Fitting an antibody to a Streptomyces DUF1036 protein

How does an antibody grip a surface where aromatic rings lie among charged side chains? Covering a ring is usually favorable, but covering a charge strips away water that a polar partner must replace. A site on the DUF1036 domain-containing protein from Streptomyces poses both problems at once. Every structure and every change in binding described here comes from computation, not experiment.

Target: MISIWNNHTQTIGAVIEWFNPNCKGDPWEKAGWYVIEPGTTKQVWRGNHNFNRFWYGFVFAVDGRKWTGNFPETVPPQAFQWCRTISSSTSESVGMFEKDAAGSGSNWVWAFGEVIPIP

Starting antibody Fv: VH: EVQLVESGGGLVKPGGSLKLSCAASGFTFSNVYMSWVRQTPEKRLELVAHISSDGSKKYYPDTVKGRFTISRDNAKNTLYLQMSSLKSEDTAMYYCTRIDGRVPGNDYWGQGTTLTVSS VL: DIVMTQSHKFMSTSVGDRVSITCKASQDIGYMFAWYQQRPGQSPKLLIYSASFRFTGVPDRFTGSGSGTDFTFTISSVQAEDLAVYYCQQWLGYLPTFGGGTKLEIK

This is the structural model for those sequences.
Amino acid sequence: MISIWNNHTQTIGAVIEWFNPNCKGDPWEKAGWYVIEPGTTKQVWRGNHNFNRFWYGFVFAVDGRKWTGNFPETVPPQAFQWCRTISSSTSESVGMFEKDAAGSGSNWVWAFGEVIPIP
Amino acid sequence: EVQLVESGGGLVKPGGSLKLSCAASGFTFSNVYMSWVRQTPEKRLELVAHISSDGSKKYYPDTVKGRFTISRDNAKNTLYLQMSSLKSEDTAMYYCTRIDGRVPGNDYWGQGTTLTVSS
Amino acid sequence: DIVMTQSHKFMSTSVGDRVSITCKASQDIGYMFAWYQQRPGQSPKLLIYSASFRFTGVPDRFTGSGSGTDFTFTISSVQAEDLAVYYCQQWLGYLPTFGGGTKLEIK
């Protein structure tokens, strides 16, 4: 399982990308937007995530904070689940970060945010 | 074009030390994982060191753990293998290899550099 | 560690024949699996990644199949240049590990 923990003070939206052998020609699939409220955790993958070593993502907070990387990908403004090769006239290019599933166990949590909770 | 060029191999006495280098070109070095794979005289392949794209995670088999150190300099596009306490069983051809996370495998290999440990 | 077993160290075939090489993982590795070719005097080359996907420039006669623990590499019509050692590899574990290799001989 993969979950996203929002340790930021604002709502975040997330895109994830994973290996899918059913996607013809390029075996990768992308989906979004997972909306996670501040201080909460949302499950974004229910099954065994260890079928593939590398996962990709992009996270955007409503305050303009972004969690990015160096892997270009196109994403639309609306909810989607597409083979990687699909795009649209409203899609924008984002930089995806890469996550290595090695050692993640059965419950993998991706945490985003730099704010230490005030007691 | 992707190029990986190993150097620094040679003849070393048991207990000695040697540092291998690999010069990389033709791709964004900081986006890929890197590995050292050795091939013994018996033609067995063994991954002896593996390093994440930012250098923060390093992996070694028990056969070399504590004796070998992988490192990378992303500003110089260079991969290193520092070897110490060398044994006769470390005699092999050492290959520099890269790993693109969307193509999980050692997708490009250098020509190799030979280490001989002779008592 | 995940052990990759190639049960045949040697196989002999003729040009034009169909040949299959097998590899077994010691645990379920899903699709985290690759095949390599090493021709005499050359570095290994990636042929198949993610169990069944051909790497760039790999001819259509090379195919891979399987998932989980049992994997098969097939050459549909062997050519003389296919004289090589073929290695399997898993990519699920902390340390990717290789099989012992299968040497394909052309008679």
């Amino acid at each position: 399982m993969i979950s996203i923990w929002n340790n930021h003070t604002q709502t975040i939206g997330a895109v994830i990308e994973w290996f899918n052998p059913n996607c013809k020609g390029d075996p990768w699939e992308k989906a979004g937007w997972y909306v996670i409220e501040p201080g909460t955790t949302k499950q974004v993958w229910r099954g065994n995530h260890n079928f593939n070593r590398f996962w990709y993502g992009f996270v955007f907070a409503v305050d303009g904070r972004k969690w990015t990387g160096n892997f270009p990908e196109t994403v639309p403004p609306q909810a989607f689940q597409w083979c990687r090769t699909i795009s649209s006239s409203t899609s924008e290019s984002v930089g995806m970060f890469e996550k290595d599933a090695a050692g993640s166990g059965s419950n993998w949590v991706w945490a985003f945010g730099e704010v230490i909770p005030i007691p | 074009e992707v190029q990986l060029v190993e150097s620094g191999g040679g003849l070393v006495k048991p207990g000695g030390s040697l540092k291998l280098s690999c010069a990389a070109s033709g791709f964004t070095f900081s986006n890929v994982y890197m590995s050292w794979v050795r091939q013994t005289p018996e033609k067995r392949l063994e991954l002896v060191a593996h390093i994440s794209s930012d250098g923060s995670k390093k992996y070694y088999p028990d056969t070399v753990k504590g004796r070998f150190t992988i490192s990378r300099d992303n500003a110089k596009n260079t991969l290193y293998l520092q070897m110490s306490s060398l044994k006769s069983e470390d005699t092999a051809m050492y290959y520099c290899t890269r790993i693109d996370g969307r193509v999980p495998g050692n997708d490009y290999w250098g020509q190799g550099t030979t280490l001989t440990v002779s008592s | 560690d995940i052990v990759m077993t190639q049960s045949h160290k040697f196989m002999s075939t003729s040009v034009g024949d169909r040949v299959s090489i097998t590899c077994k993982a010691s645990q379920d590795i899903g699709y985290m699996f690759a095949w390599y070719q090493q021709r005499p005097g050359q570095s290994p080359k990636l042929l198949i990644y993610s169990a069944s996907f051909r790497f760039t420039g790999v001819p259509d006669r090379f195919t891979g199949s399987g998932s989980g623990t049992d994997f098969t590499f097939t050459i549909s019509s062997v050519q003389a240049e296919d004289l090589a050692v073929y290695y399997c590899q898993q990519w699920l574990g902390y340390l990717p590990t290789f099989g012992g290799g299968t040497k394909l001989e052309i008679k």

Numbering is sequential along each chain. Each round mutates the incumbent, the best design so far.

Q: Heavy-chain Gly105, in CDR-H3, has no steady contact with the target. What does Gly105→Ala do?

A: Predicted binding is essentially unchanged, so the starting design remains the incumbent. Alanine finds no steady partner either, and new contacts elsewhere, including a salt bridge from heavy-chain Arg102 to target Glu73, bring no net gain.

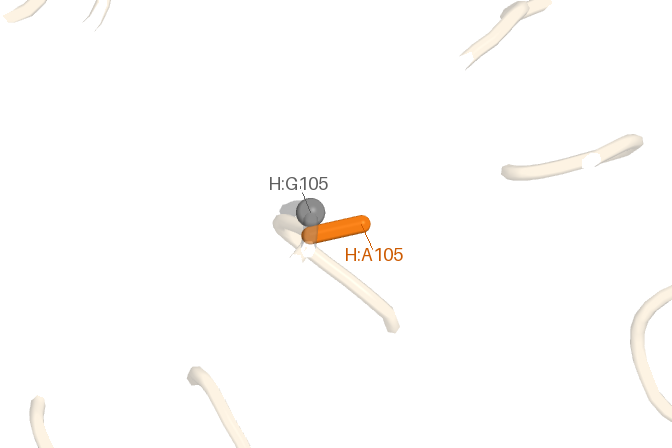
Heavy-chain Gly105→Ala, with the old residue gray and the new orange; target residues, blue in close-ups, are too distant to appear. Here and below, any dashes link polar atoms that lie close in one sampled model; the text counts only contacts that most of the models share.

Q: Light-chain Phe53 rests on target Pro27, and light-chain Tyr94 on target Ala102 and Gly103. What follows from Phe53→Leu with Tyr94→Phe?

A: The pair leaves predicted binding about the same and is dropped. Both replacements keep those contacts, and Leu53 also reaches target Phe19. Neither the ring at 53 nor the hydroxyl at 94 seems essential.

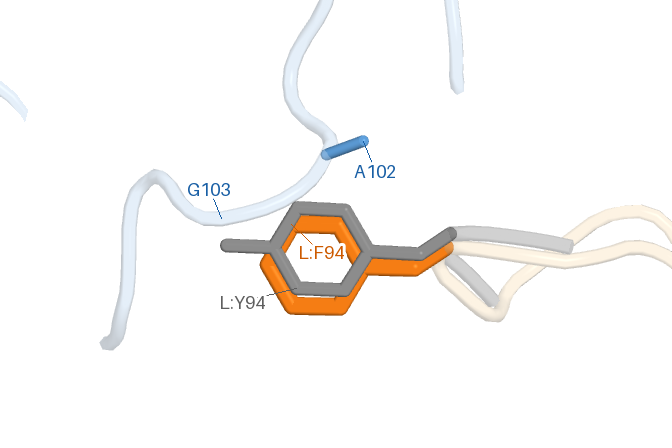
Light-chain Tyr94→Phe beside target Ala102 and Gly103.

Q: Light-chain Tyr49, in the framework, grazes target Pro27. What if Tyr49→Ala accompanies light-chain Tyr94→Asp, next to target Ala102 and Gly103?

A: Predicted binding is greatly reduced, and no reliable complex emerges. Lost aromatic support or the new charge could be responsible.

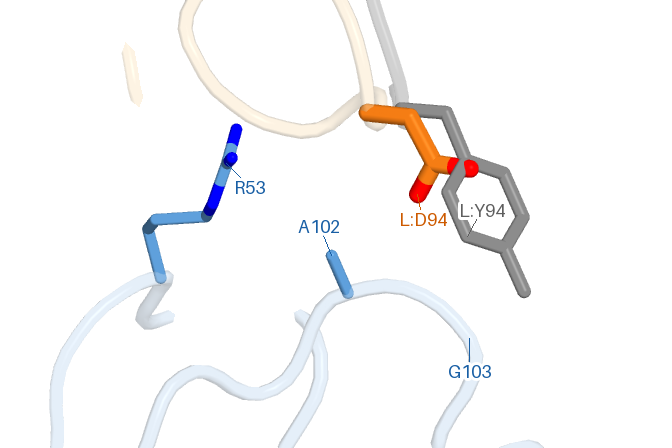
Light-chain Tyr94→Asp with target Arg53, Ala102 and Gly103.

Q: Heavy-chain Gly101 lightly brushes target Trp28, Phe54, Tyr56 and Glu98. How does Gly101→Asn fare alongside light-chain Tyr94→Lys, at the contact with target Ala102 and Gly103?

A: There is little change in predicted binding, and neither mutation is kept. Asn101 lies against target Phe54 and hydrogen-bonds to Glu98, while Lys94 retains only target Ala102. Heavy-chain Asn31 loses its bond to target Asn70, so gains and losses may cancel.

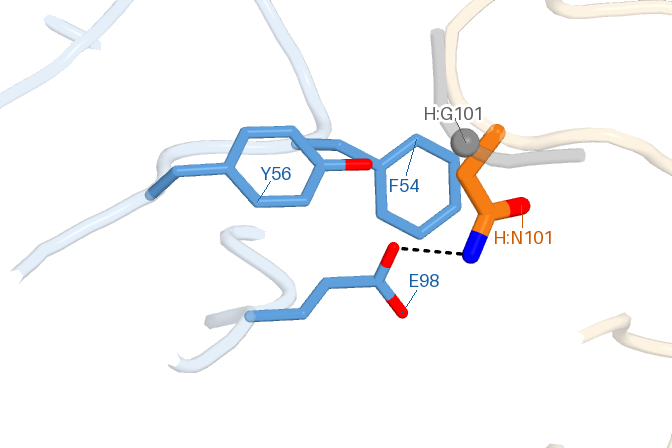
Heavy-chain Gly101→Asn among target Phe54, Tyr56 and Glu98.

Q: Light-chain Trp91 only just reaches target Arg53. What happens with Trp91→Val?

A: Predicted binding is sharply reduced, with no dependable pose. So slight a contact hardly explains this; perhaps the large ring braces the surrounding loops.

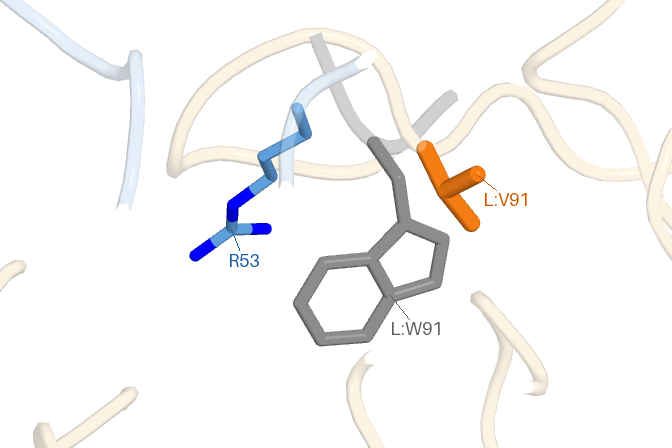
Light-chain Trp91→Val near target Arg53.

Q: Light-chain Ser50 sits against target Phe19. What comes of Ser50→Ile?

A: Predicted binding is reduced. Isoleucine still meets Phe19, but light-chain Met32 and Leu92 lose their respective contacts with target Asn52 and Asn50. The branched side chain may nudge the light chain out of register.

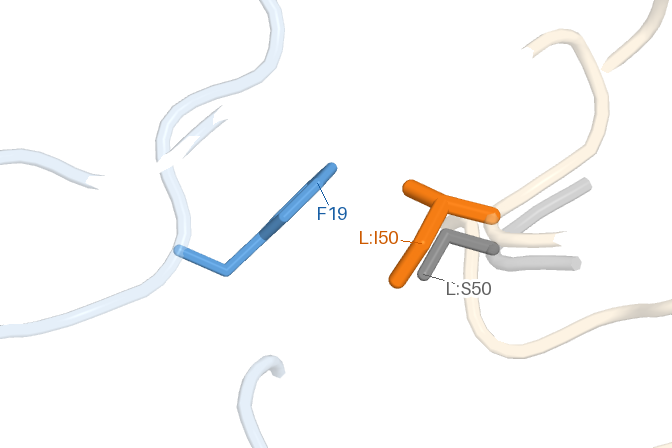
Light-chain Ser50→Ile beside target Phe19.

Q: Heavy-chain Val32 has no stable target partner, while its neighbor Tyr33 leans on target Phe54 and hydrogen-bonds to Asp100. What about Val32→Tyr with Tyr33→Glu?

A: This round greatly reduces predicted binding and leaves the pose uncertain. Glutamate may be repelled by target Glu98 and Asp100, though the bulk at 32 could also distort the loop.

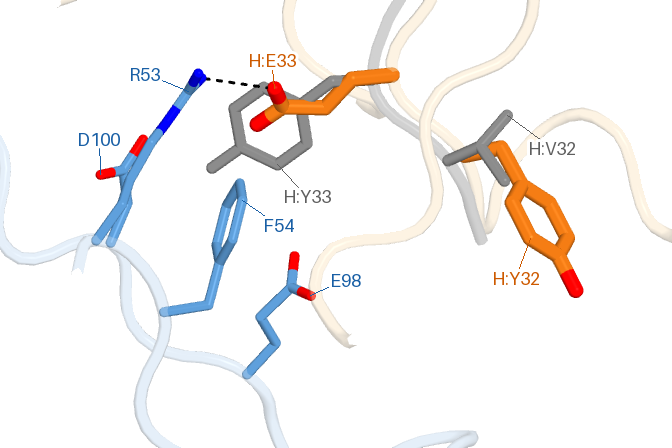
Heavy-chain Val32→Tyr and Tyr33→Glu with target Arg53, Phe54, Glu98 and Asp100.

Q: Light-chain Leu92 contacts target Asn50. How does Leu92→His compare?

A: Predicted binding is reduced. Histidine keeps the contact and adds a hydrogen bond to the Asn50 backbone, so the contacts do not explain the loss.

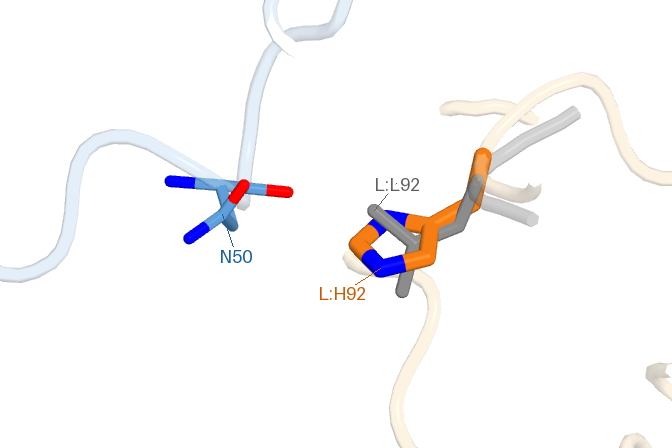
Light-chain Leu92→His beside target Asn50.

Q: Light-chain Met32 lies along target Phe51, Asn52 and Arg53, the last of which light-chain Trp91 skims. What do Met32→Asp and Trp91→Val do together?

A: They strongly reduce predicted binding, and the antibody cannot be placed reliably. Val91 does as much alone, so we learn little about the aspartate.

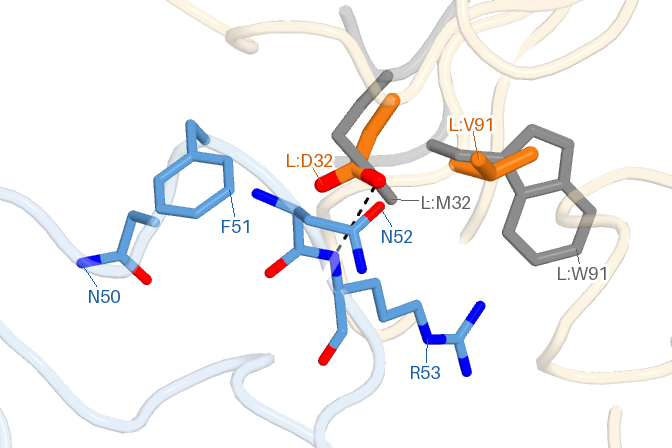
Light-chain Met32→Asp and Trp91→Val with target Asn50, Phe51, Asn52 and Arg53.

Q: Heavy-chain Tyr33 engages target Phe54 and Asp100. What is the effect of Tyr33→Ser?

A: Predicted binding is about unchanged, and the incumbent stands. Serine merely grazes target Glu98, but heavy-chain Ile99 now meets target Phe54, possibly compensating for the missing ring.

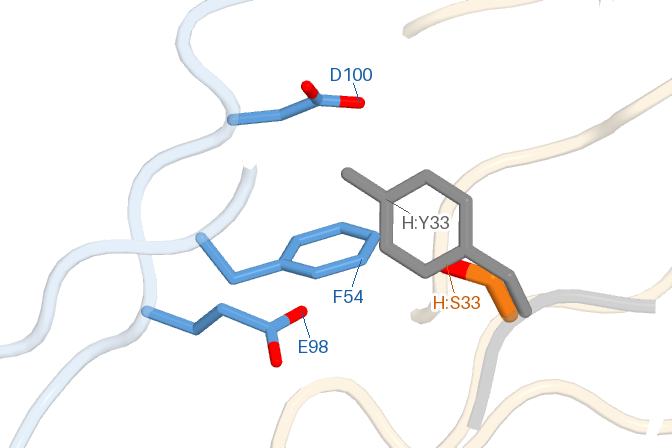
Heavy-chain Tyr33→Ser near target Phe54, Glu98 and Asp100.

Q: Heavy-chain Gly101 sits just within reach of target Trp28, Phe54, Tyr56 and Glu98. What does Gly101→Ala bring?

A: Predicted binding is reduced, and no trustworthy pose results. Size alone is an unlikely cause, since asparagine is tolerated in a paired round. Losing glycine's flexibility may carry a cost that a methyl group cannot repay.

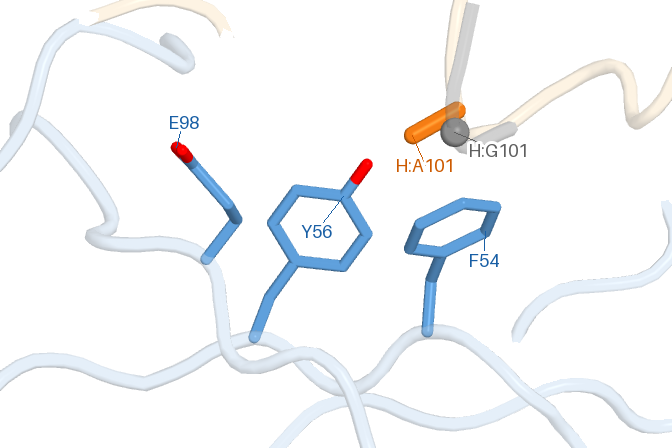
Heavy-chain Gly101→Ala among target Phe54, Tyr56 and Glu98.

Q: Heavy-chain Arg102 forms a salt bridge with target Glu17, makes a backbone hydrogen bond with Trp28, and presses against Trp28, Tyr56 and Arg84. What if Arg102→Ser joins light-chain Tyr94→Phe, beside target Ala102 and Gly103?

A: Predicted binding is severely reduced, without a credible complex. Phe94 is tolerated in another pairing, so suspicion falls on serine, probably too small to fill the space arginine leaves.

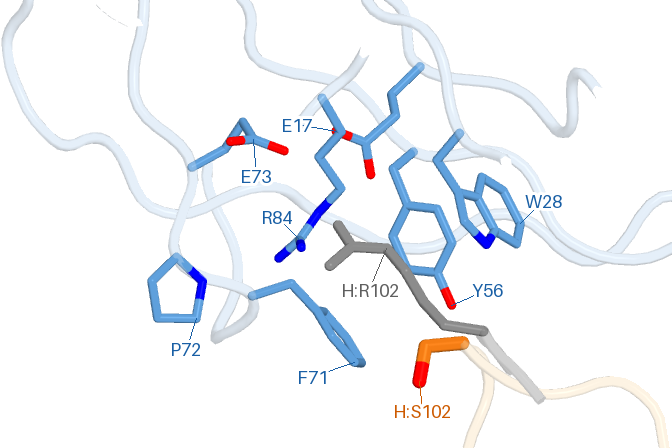
Heavy-chain Arg102→Ser, overlaid on the incumbent's pose, with target residues including Glu17, Trp28, Tyr56 and Arg84.

Q: Consider again heavy-chain Tyr33, with its ring on target Phe54 and its hydrogen bond to Asp100. What does Tyr33→Gln do?

A: Predicted binding is improved, and this design becomes the incumbent. Glutamine keeps the Phe54 contact and hydrogen-bonds to target Glu98 instead. A neutral amide plausibly suits this acidic patch, reaching farther than serine without glutamate's charge.

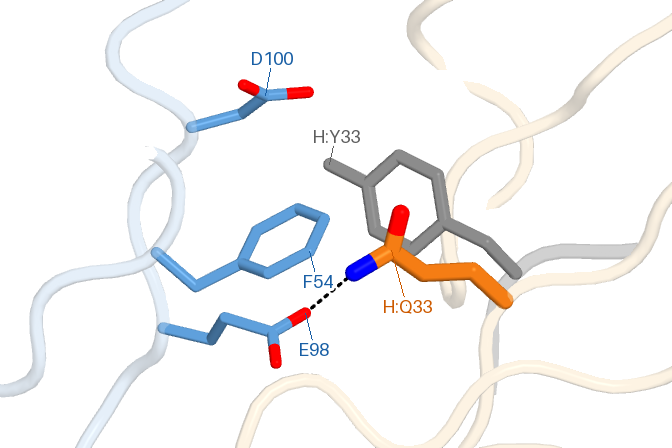
Heavy-chain Tyr33→Gln near target Phe54, Glu98 and Asp100.

Q: Light-chain Tyr31 covers target Phe19 and Pro21, and light-chain Phe53 meets target Pro27. How do Tyr31→Asn and Phe53→Leu fare?

A: Together they greatly reduce predicted binding. Asn31 only brushes target Phe51, Leu53 contacts target Phe19 and Pro27, and the heavy chain loses its bond to target Asn70. Since Leu53 is tolerated in an earlier pair, losing the tyrosine ring is the likelier cause.

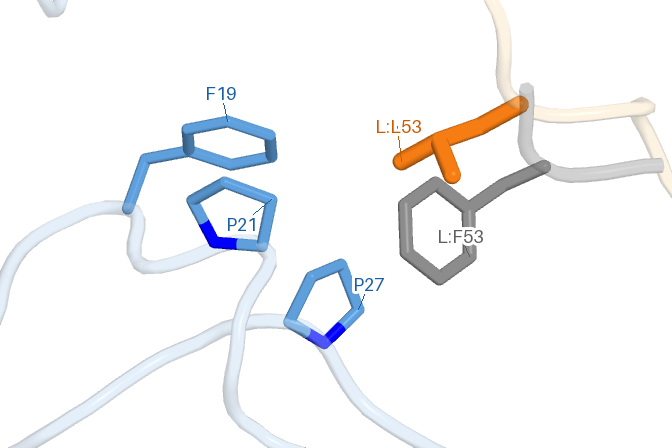
Light-chain Phe53→Leu with target Phe19, Pro21 and Pro27.

Q: In this incumbent, light-chain Trp91 nestles against target Arg53 and Phe54. What does Trp91→Val do here?

A: Again predicted binding is greatly reduced. Valine scarcely reaches Arg53, and heavy-chain Tyr59 loses its hydrogen bond to target Asp100. Heavy-chain Ile99 picks up target Phe54, but apparently cannot substitute for tryptophan's broad face.

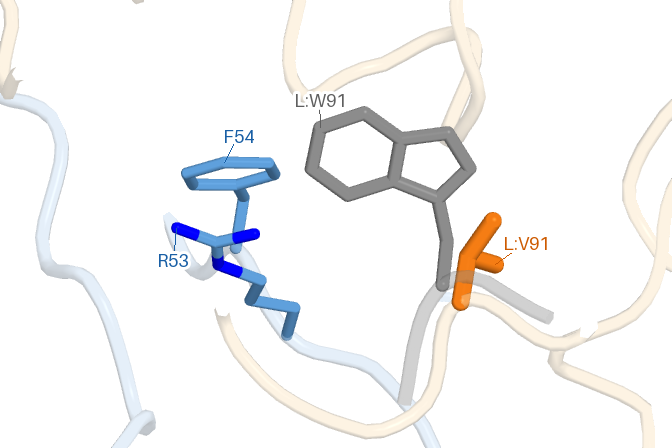
Light-chain Trp91→Val beside target Arg53 and Phe54.

Q: Heavy-chain Asn31 hydrogen-bonds to the side chain and backbone of target Asn70, while heavy-chain Gly101 skims target Trp28, Phe54, Tyr56 and Glu98. What follows from Asn31→Phe with Gly101→Ser?

A: Predicted binding is much reduced, and the arrangement of the complex is unresolved. Phenylalanine's side chain cannot make those bonds, and serine may restrict the loop; either could contribute.

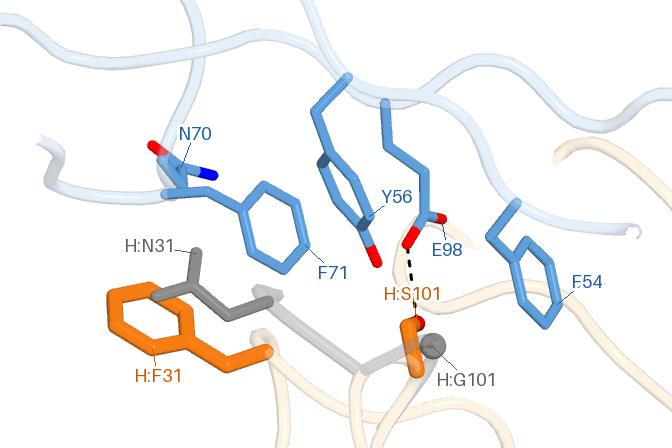
Heavy-chain Asn31→Phe and Gly101→Ser with target Phe54, Tyr56, Asn70, Phe71 and Glu98.

Q: Heavy-chain Ile99 lacks a steady contact in the incumbent. Heavy-chain Arg102 pairs with target Glu17 and Glu73 and lies against Trp28, Tyr56 and the similarly charged Arg84. What about Ile99→Leu with Arg102→His?

A: Predicted binding is greatly improved, and both mutations are kept. Leu99 settles onto target Phe54. His102 hydrogen-bonds to target Glu17, preserves backbone hydrogen bonds with Trp28 and Tyr56, and adds Phe71 to arginine's packing partners. A largely neutral ring may fit these aromatics while easing repulsion from target Arg84, but neither mutation can be credited alone.

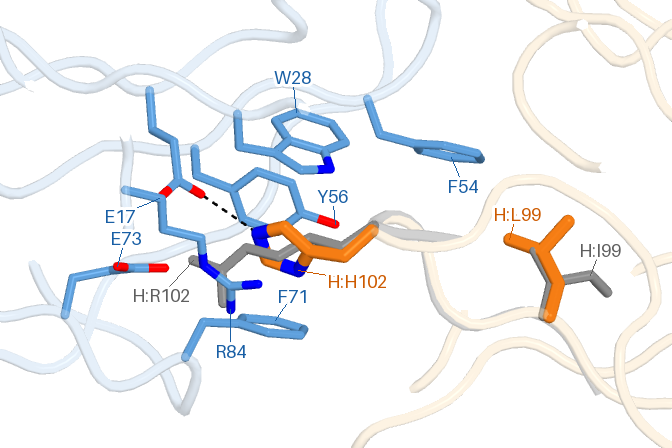
Heavy-chain Ile99→Leu and Arg102→His with target residues including Glu17, Trp28, Phe54, Tyr56, Phe71 and Arg84.

This design is the best overall. It carries heavy-chain Tyr33→Gln, Ile99→Leu and Arg102→His, and its confidently modelled complex has far better predicted binding than the start.

Final antibody Fv: VH: EVQLVESGGGLVKPGGSLKLSCAASGFTFSNVQMSWVRQTPEKRLELVAHISSDGSKKYYPDTVKGRFTISRDNAKNTLYLQMSSLKSEDTAMYYCTRLDGHVPGNDYWGQGTTLTVSS VL: DIVMTQSHKFMSTSVGDRVSITCKASQDIGYMFAWYQQRPGQSPKLLIYSASFRFTGVPDRFTGSGSGTDFTFTISSVQAEDLAVYYCQQWLGYLPTFGGGTKLEIK

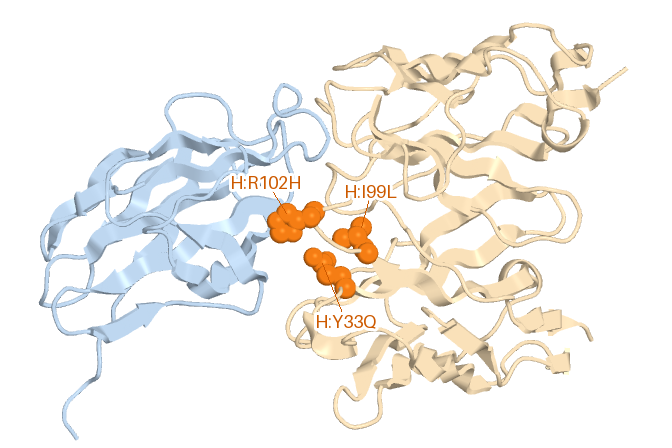
The final complex, with the target pale blue, the antibody pale orange and the mutated side chains as orange spheres.

What, then, does this target want? The predictions favor a heavy-chain residue 102 that fills the space among target Trp28, Tyr56, Phe71 and Arg84 while bonding to Glu17. Histidine does best, in company with heavy-chain Leu99 against target Phe54. They also favor neutral hydrogen-bonding groups nearby: heavy-chain Gln33, Asn31 and Tyr59 face target Glu98, Asn70 and Asp100, respectively. Glycine remains a sound choice at heavy-chain 101.

On the light chain, the predictions favor the large ring of Trp91 by target Arg53, a small Ser50 by target Phe19, leucine over histidine at 92, and probably an aromatic Tyr31 across target Phe19 and Pro21. Light-chain 53 and 94 appear more permissive. The changes to avoid are shrinking light-chain 91, adding bulk at light-chain 50 and placing alanine at heavy-chain 101. Paired mutations suggest, less firmly, avoiding a tiny residue at heavy-chain 102 and acids at heavy-chain 33 or light-chain 94.